# Design review: an antibody Fv against a glyoxalase-like domain

The site on this glyoxalase-like domain-containing protein from Micrococcales posed a mixed chemical problem. Its strands presented aliphatic and aromatic side chains beside loops bearing both kinds of charge, so a binder had to cover nonpolar surface without stranding polar groups.

Target sequence: MPTELVLLSDVEPTSEVMVRAASVDHPLGSFLEYRDGQIRQFVDADGNALLQIYRTRPVSVPREAAAAVQDPPQSFALWTDLAVPYGAPETARALADSIAEAVGGVVRERA

Starting Fv, heavy and light variable domains: VH: QVQLVQSGAEVKKPGASVKVSCKASGYTFTDHFMHWVRQAPGQGLEWMGYIYPKNGLVKYNEKFRGKATMTSDTSASTAYMELSSLRSDDTAVYYCARFDSNIMTLDYWGQGTTVTVSS VL: DIVMTQSPSTLSASVGDRVTITCKASQDVYRILAWYQQKPGKAPKLLISDADTLESGVPSRFSGSGSGTEFTLTISSLQPDDFATYFCQQSYNTPLTFGQGTKLEIK

Predicted complex (target, then binder):
């Protein structure tokens, strides 16, 4: 069962930002986009999933969004759902954290 | 107008190899994954893998790793699949199929290439 | 690997009948599920993507429903052209996997 994480930020993790962050540890990986950017995926050189990143969306009801995650930050404007592929959770989390650092955001688990 | 035209039927002896081609037209070849699917006689469909012509990424179904080799020639808008060390149970129809990343499925298929392996 | 199981394997029906084919996934595939029609000697033809989205040129008597692990293909009033084998297929995870097929035959 894939683990669901959330990237909370005020700056959008654009494709360029995410590719740059991932290139440090995964220079031979590929960044794939599906459904006109609604589903994005980082894979290794053999096509194995490393992290799935959904389209970033604005937070419309801050109190409800904060209640949906564990240990929410004081404020955040953007919500990006992340899926951790089965079999390599440490690699997925490290990549998610690198993307979060690049946008000044945080990674959280659902409540 | 999207069209995938595959190479013709092949009859091979065990131990030989075969290279099936799939020429694409009617779309930008590098914008779509090309998948390969086989169908043994009277059987269902079995996914073999894909190639992404934009960057050369290949993903194999582990069942076919070492058996199949997928390549592409972007200047010819053509994908290839080579099968090595053929055995009688490699007898099947082999399809190429385009993957559309927006609907996330195989929207256009080649006509199929029948490969028959007999002693 | 995500296993796709169709039922029934064979379905006998008459023109005008309403038929339903079921597809079960061994894991959540969300809505990333397609249906294909295949006639003898021909390549599969895409009918439905995203569980319920009818492809251009596919007759409106075809419909799909479901999400998660259970999906159905329905033909509301069977026509002579509809006798074929039908496959479901998930694209959520590699390897992509197909159901074993449902052969729809004339009763």
């Amino acid at each position: 069962m894939p683990t669901e994480l959330v990237l909370l930020s005020d700056v959008e993790p654009t494709s360029e930002v995410m590719v740059r962050a991932a290139s440090v540890d995964h220079p031979l990986g590929s960044f794939l986009e599906y459904r006109d950017g609604q589903i994005r995926q980082f894979v290794d050189a053999d096509g194995n999933a490393l992290l799935q990143i959904y389209r970033t969306r604005p937070v419309s009801v801050p109190r409800e969004a904060a209640a949906a995650v564990q240990d929410p930050p004081q404020s955040f404007a953007l919500w990006t759902d992340l899926a951790v592929p089965y079999g390599a959770p440490e690699t997925a989390r490290a990549l998610a954290d690198s993307i979060a650092e690049a946008v000044g955001g945080v990674v959280r688990e659902r409540a | 107008q999207v069209q995938l035209v595959q190479s013709g039927a092949e009859v091979k002896k065990p131990g030989a190899s075969v290279k099936v081609s799939c020429k694409a037209s009617g779309y930008t070849f590098t914008d779509h994954f090309m998948h390969w699917v086989r169908q043994a006689p009277g059987q269902g469909l079995e996914w073999m893998g894909y190639i992404y012509p934009k960057n050369g990424l290949v993903k194999y179904n582990e069942k076919f790793r070492g058996k199949a080799t997928m390549t592409s020639d972007t200047s010819a808008s053509t994908a290839y699949m080579e099968l090595s060390s053929l055995r009688s149970d490699d007898t099947a129809v082999y399809y190429c199929a385009r993957f559309d990343s927006n609907i996330m499925t195989l929207d256009y298929w080649g006509q199929g290439t029948t490969v028959t392996v007999s002693s | 690997d995500i296993v796709m199981t169709q039922s029934p394997s064979t379905l006998s029906a008459s023109v005008g009948d309403r038929v339903t084919i079921t597809c079960k996934a061994s894991q959540d595939v969300y809505r990333i599920l397609a249906w294909y029609q295949q006639k003898p000697g021909k390549a599969p033809k895409l009918l439905i993507s995203d569980a319920d989205t009818l492809e251009s040129g596919v007759p409106s008597r075809f419909s799909g429903s479901g999400s998660g692990t259970e999906f159905t293909l329905t033909i509301s009033s069977l026509q002579p052209d509809d006798f074929a084998t039908y496959f479901c297929q998930q694209s959520y995870n590699t390897p992509l996997t197909f159901g074993q097929g449902t052969k729809l035959e004339i009763k």

The structures and the effects of every mutation were inferred from computational predictions, not measured. Numbering is sequential along each chain. Each design was built on and compared with the best so far, called the parent.

## The heavy-chain contacts in CDR-H3 and CDR-H2

The first design combined heavy F99->I and M104->D. Both original residues lay against target Y34, and the methionine also met target R35. The pair pushed predicted binding sharply downward, and no reliable pose emerged. Shrinking one hydrophobic side chain and charging another plausibly uncovered the tyrosine, though their effects could not be separated.

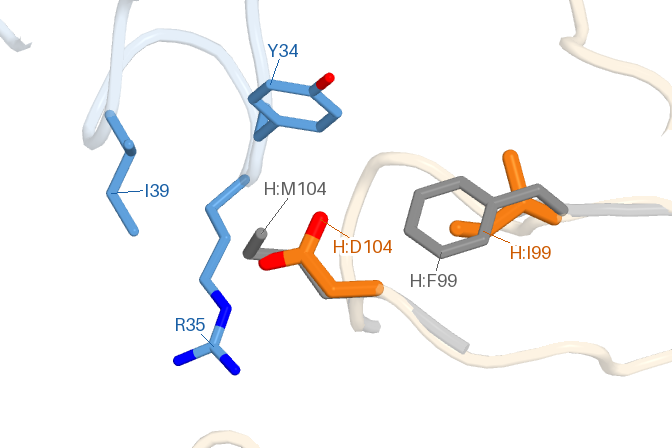
Heavy F99->I and M104->D overlaid on the parent's pose, with old side chains gray, new ones orange and target Y34, R35 and I39 blue. These views use one predicted model apiece and draw its polar contacts as dashes; the discussion ignores those that don't recur across predictions.

Heavy Y50->W and K59->I replaced a tyrosine that grazed target L32 and G47 and a lysine that rested on target G47 and hydrogen-bonded to N48. With these mutations, modelled binding came out far weaker than the parent's. The pose was uncertain; a lost hydrogen bond or crowding by the indole could have been responsible.

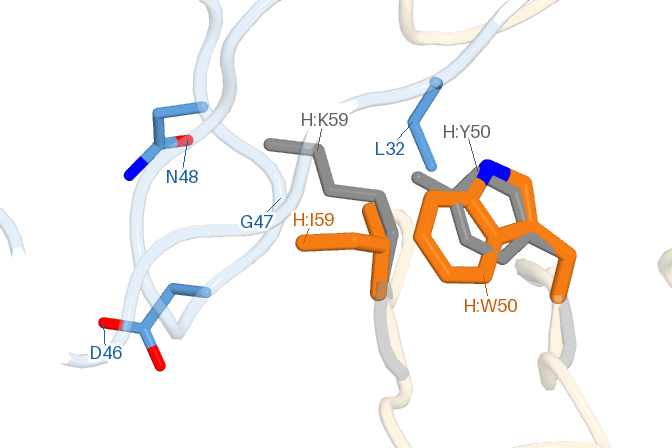
Heavy Y50->W and K59->I overlaid on the parent's pose near target L32, G47 and N48.

## The light-chain periphery and CDR-H1

Light E55->H and Y92->M changed a glutamate with no stable target contact and a tyrosine that brushed target Q52. For this design, predicted association was favored over the parent's, and both mutations were carried forward. Neither new residue touched the target consistently, so the contacts did not explain the gain.

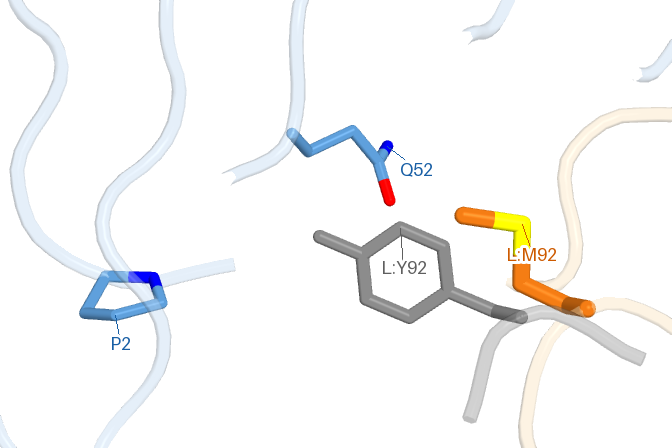
Light Y92->M near target P2 and Q52.

Heavy F33->Q exchanged a ring lying against target L32 for an amide. As a result, predicted affinity increased, and this design became the parent. The glutamine hydrogen-bonded to target Y34, suggesting that a polar partner for that tyrosine was worth more here than extra cover for the leucine.

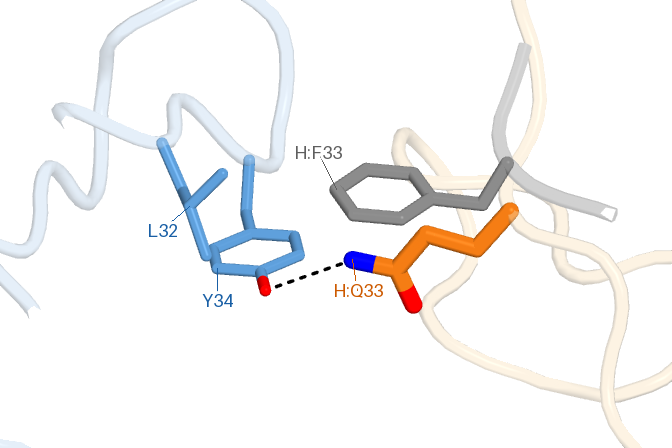
Heavy F33->Q with target L32 and Y34.

## CDR-H3, CDR-H2 and the CDR-L1 flank

Heavy S101->I was paired with light Y30->R. The serine sat against target Y34 and shared a backbone hydrogen bond with R35, while the light-chain tyrosine hydrogen-bonded to target E4. Together they drove computed binding steeply downward, leaving no dependable pose. A branched isoleucine may have disturbed the backbone pairing, but the arginine could also have contributed.

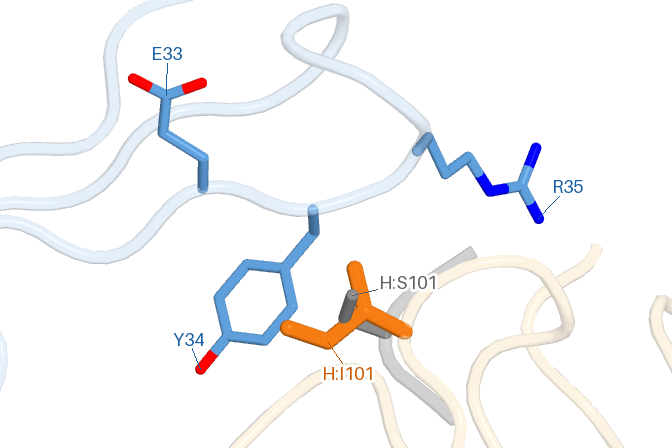
Heavy S101->I overlaid on the parent's pose beside target E33, Y34 and R35.

Heavy L57->W and K59->Q altered the leucine nestled against target L32 and V43 and the lysine engaging target G47 and N48. With this pair, predicted binding came out much weaker than the parent's. The Fv could not be placed reliably. Tryptophan may have been too large, or glutamine too short to preserve the hydrogen bond.

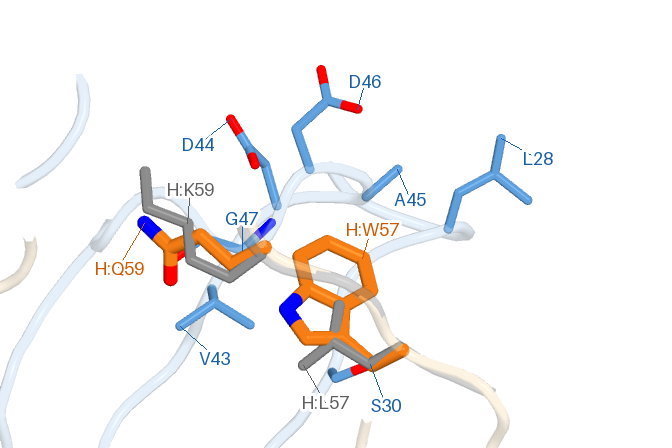
Heavy L57->W and K59->Q overlaid on the parent's pose near target S30, V43 and G47.

Heavy N102->E and light Y30->N replaced residues that hydrogen-bonded to the target's D36 backbone and to E4, respectively. For this design, modelled association was on par with the parent's, and the parent was retained. The glutamate kept the backbone bond and lay against target R35 and D36, while light N30 had no lasting contact. Repulsion from target D36 and the lost bond to E4 may have offset the added packing.

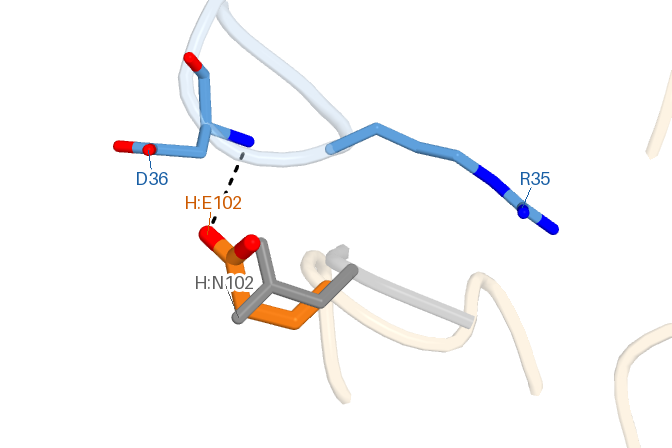
Heavy N102->E with target R35 and D36.

Heavy N55->K and light R31->P changed residues that, in this parent, only skimmed target S30 and R35, respectively. As a result, expected affinity rose, and both mutations were kept. The lysine hydrogen-bonded to the target F31 backbone and lay along L32. The proline still only skimmed target R35, but light I32 now settled against it. Lysine's reach could have helped, as could removing a positive charge near the target arginine.

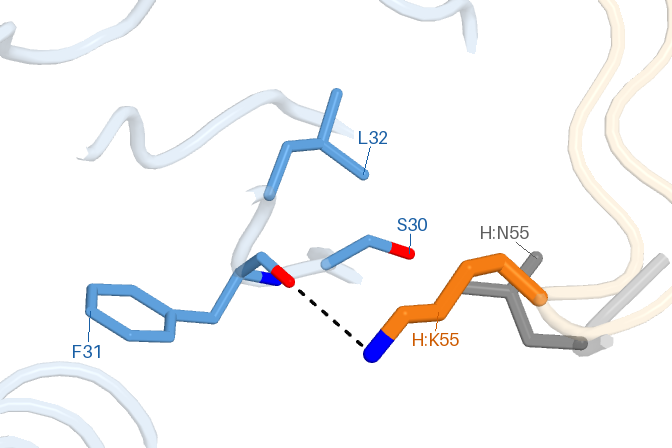
Heavy N55->K with target S30, F31 and L32.

## Around target L32, Y34 and R35

Heavy Q33->W and L57->Y put aromatics in place of the glutamine bonded to target Y34 and the leucine covering target L32 and V43. Basically, they pushed predicted binding far downward. No trustworthy pose remained, but crowding and loss of the glutamine's hydrogen bond were both plausible causes.

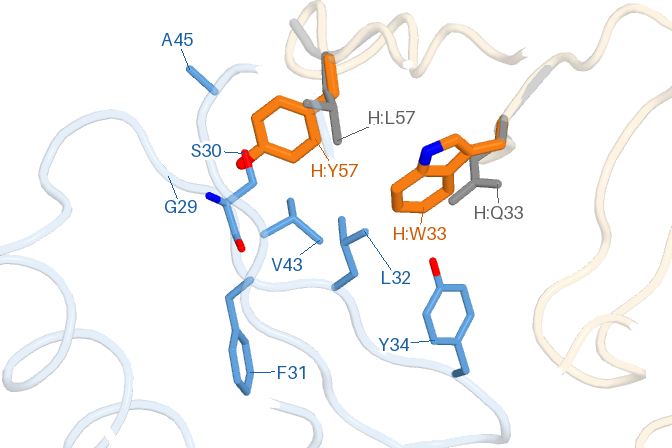
Heavy Q33->W and L57->Y overlaid on the parent's pose near target L32, Y34 and V43.

Heavy L57->S and F99->W shortened the side chain over target L32 and V43 and enlarged the ring against target Y34. With both, computed binding came out far weaker than the parent's, and the pose was unresolved. Serine may have surrendered hydrophobic contact, while tryptophan may not have fitted the phenylalanine's space.

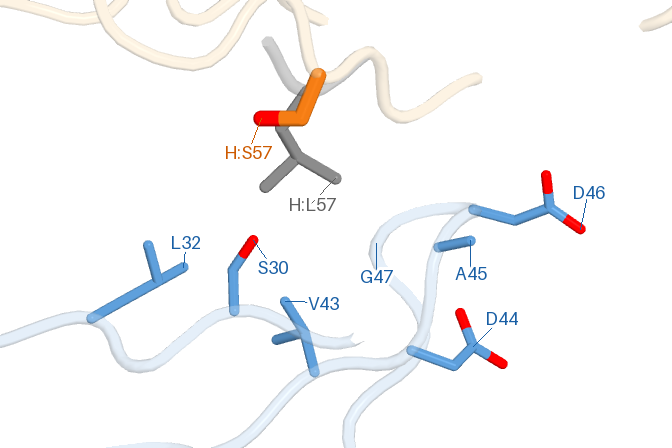
Heavy L57->S overlaid on the parent's pose near target S30, L32 and V43.

Light I32->D placed an acid where isoleucine leaned on target R35. For this design, predicted association matched that of the parent, which stayed in place. The aspartate formed a salt bridge with target R35, and heavy N102 gained a backbone hydrogen bond to the same residue. The cost of desolvating a charge and giving up nonpolar contact may have cancelled these gains.

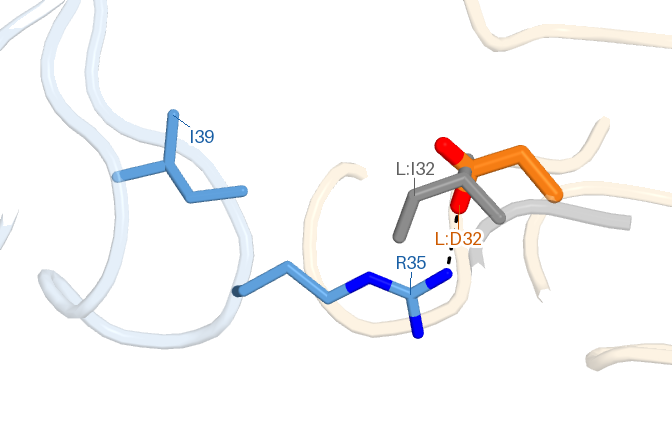
Light I32->D with target R35 and I39.

Heavy Q33->L and V58->H replaced the hydrogen-bond partner of target Y34 and a valine at the fringe of target A45, D46 and G47. As a result, modelled affinity fell sharply. The leucine only grazed target Y34, as the histidine did D46 and G47. Heavy K55 also lost its packing against target L32, and light I32 against target R35. The missing hydrogen bond may have loosened the wider interface, though the histidine could have shared the blame.

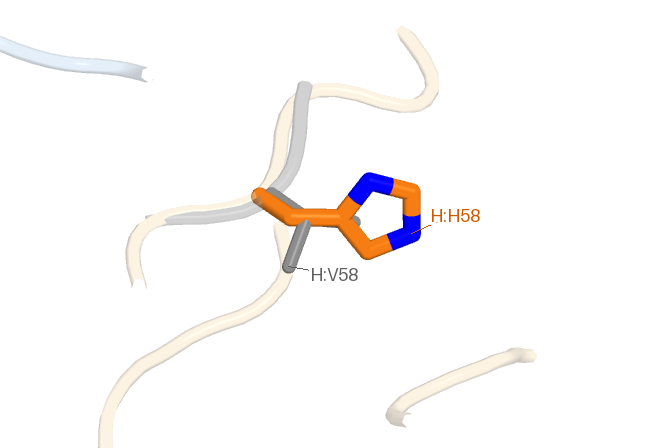
Heavy V58->H, with no target residue near enough to be drawn.

Heavy L57->F, made alone, substituted a ring for the leucine on target L32 and V43. It pushed expected binding far downward. Phenylalanine kept those contacts and added target G47, but light I32 no longer rested on target R35. The larger side chain may have shifted how the Fv sat, outweighing the extra local contact.

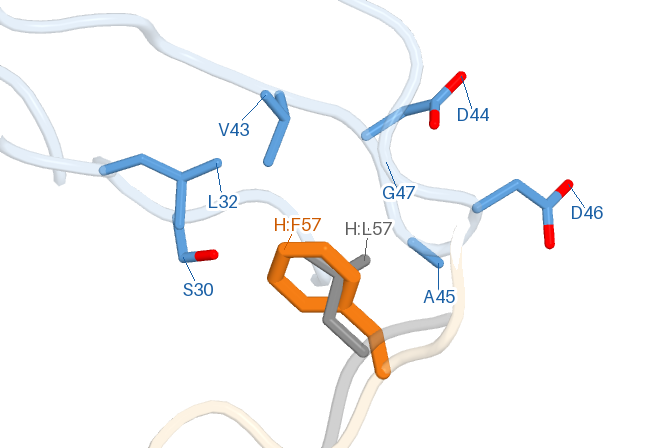
Heavy L57->F with target L32, V43 and G47.

Heavy Q33->D turned the amide bonded to target Y34 into a shorter acid. With this mutation, predicted binding came out much weaker than the parent's, without a credible pose. Aspartate perhaps lacked the reach for that bond while bringing a charge close to nonpolar surface.

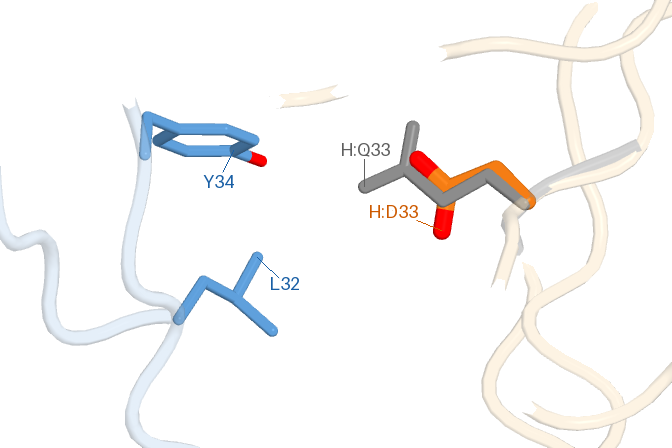
Heavy Q33->D overlaid on the parent's pose near target L32 and Y34.

## Along the target backbone from F31 to D36

Heavy S101->Y enlarged the residue that touched target Y34 and paired with the R35 backbone. For this design, computed association was disfavored relative to the parent. Tyrosine preserved both interactions, so the contacts did not explain the decline, although its bulk may have been awkward so near the target backbone.

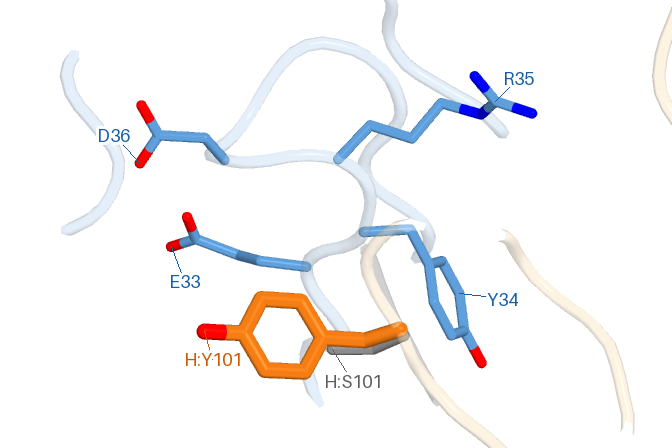
Heavy S101->Y with target E33, Y34, R35 and D36.

Heavy K55->W and light P31->W replaced the lysine engaging the target's F31 backbone and L32 and the proline brushing target R35. As a result, predicted affinity decreased greatly, and no reliable pose was found. The rigid indole may have failed to reproduce lysine's hydrogen bond, or either tryptophan may have crowded the interface.

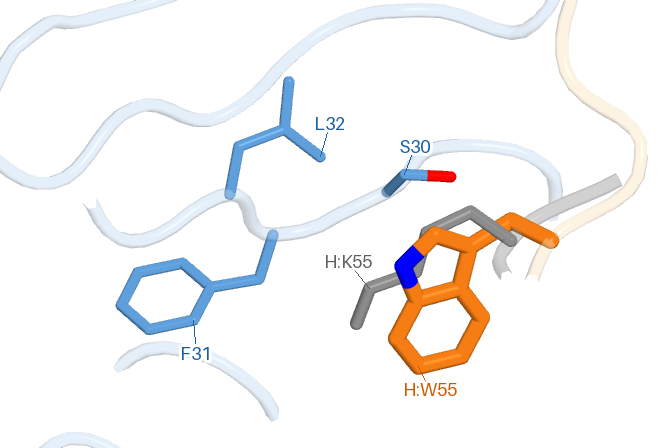
Heavy K55->W overlaid on the parent's pose near target S30, F31 and L32.

Heavy S101->N and N102->Q lengthened the serine contacting target Y34 and R35 and the asparagine bonded to the target D36 backbone. Basically, they moved predicted binding nowhere, and the parent was kept. Heavy N101 retained the serine's interactions, heavy Q102 traded its hydrogen bond for packing against target R35, and light I32 lost its own packing there. These exchanges appeared roughly to balance.

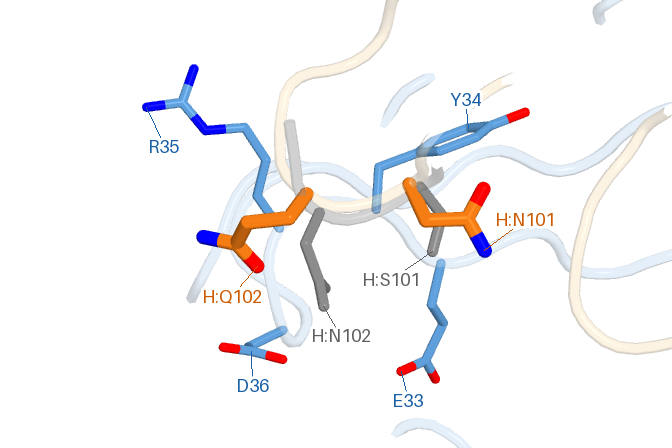
Heavy S101->N and N102->Q with target Y34, R35 and D36.

## The whole interface

The best design carried heavy F33->Q and N55->K with light R31->P, E55->H and Y92->M. Its predicted binding was far better than the starting design's, and its interface was modelled with moderate confidence.

Final sequence: VH: QVQLVQSGAEVKKPGASVKVSCKASGYTFTDHQMHWVRQAPGQGLEWMGYIYPKKGLVKYNEKFRGKATMTSDTSASTAYMELSSLRSDDTAVYYCARFDSNIMTLDYWGQGTTVTVSS VL: DIVMTQSPSTLSASVGDRVTITCKASQDVYPILAWYQQKPGKAPKLLISDADTLHSGVPSRFSGSGSGTEFTLTISSLQPDDFATYFCQQSMNTPLTFGQGTKLEIK

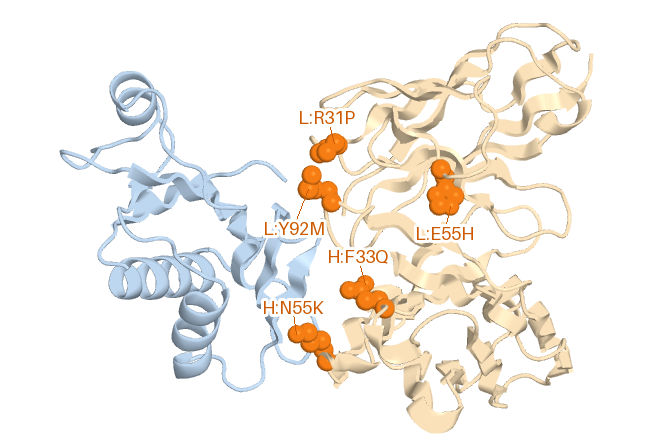
The final complex, with the target pale blue, the binder pale orange and side chains that differ from the start as orange spheres.

The predictions favored a binder that gripped target L32, Y34 and R35, mainly through the heavy chain. Heavy Y52 and L57 covered target L32, and leucine appeared to be the appropriate size at heavy 57, where even phenylalanine was costly. Long polar side chains completed that region, with heavy K55 reaching the target F31 backbone and heavy K59 reaching target N48. Target Y34 was best served by hydrophobic heavy F99 and M104 and a neutral hydrogen-bonding glutamine at heavy 33. Support for heavy 55, 59, 99 and 104 came only from paired mutations, and heavy Y52 was never varied.

Modest polar residues suited heavy 101 and 102, which bonded to the target backbone. Light D50, also never varied, supplied a salt bridge to target R35, and adding another from light 32 brought no predicted gain. The predictions argued against added bulk at heavy 57, large or hydrophobic side chains at heavy 101, and nonpolar residues or aspartate at heavy 33. Every design that introduced tryptophan fared far worse, although each also carried a second mutation.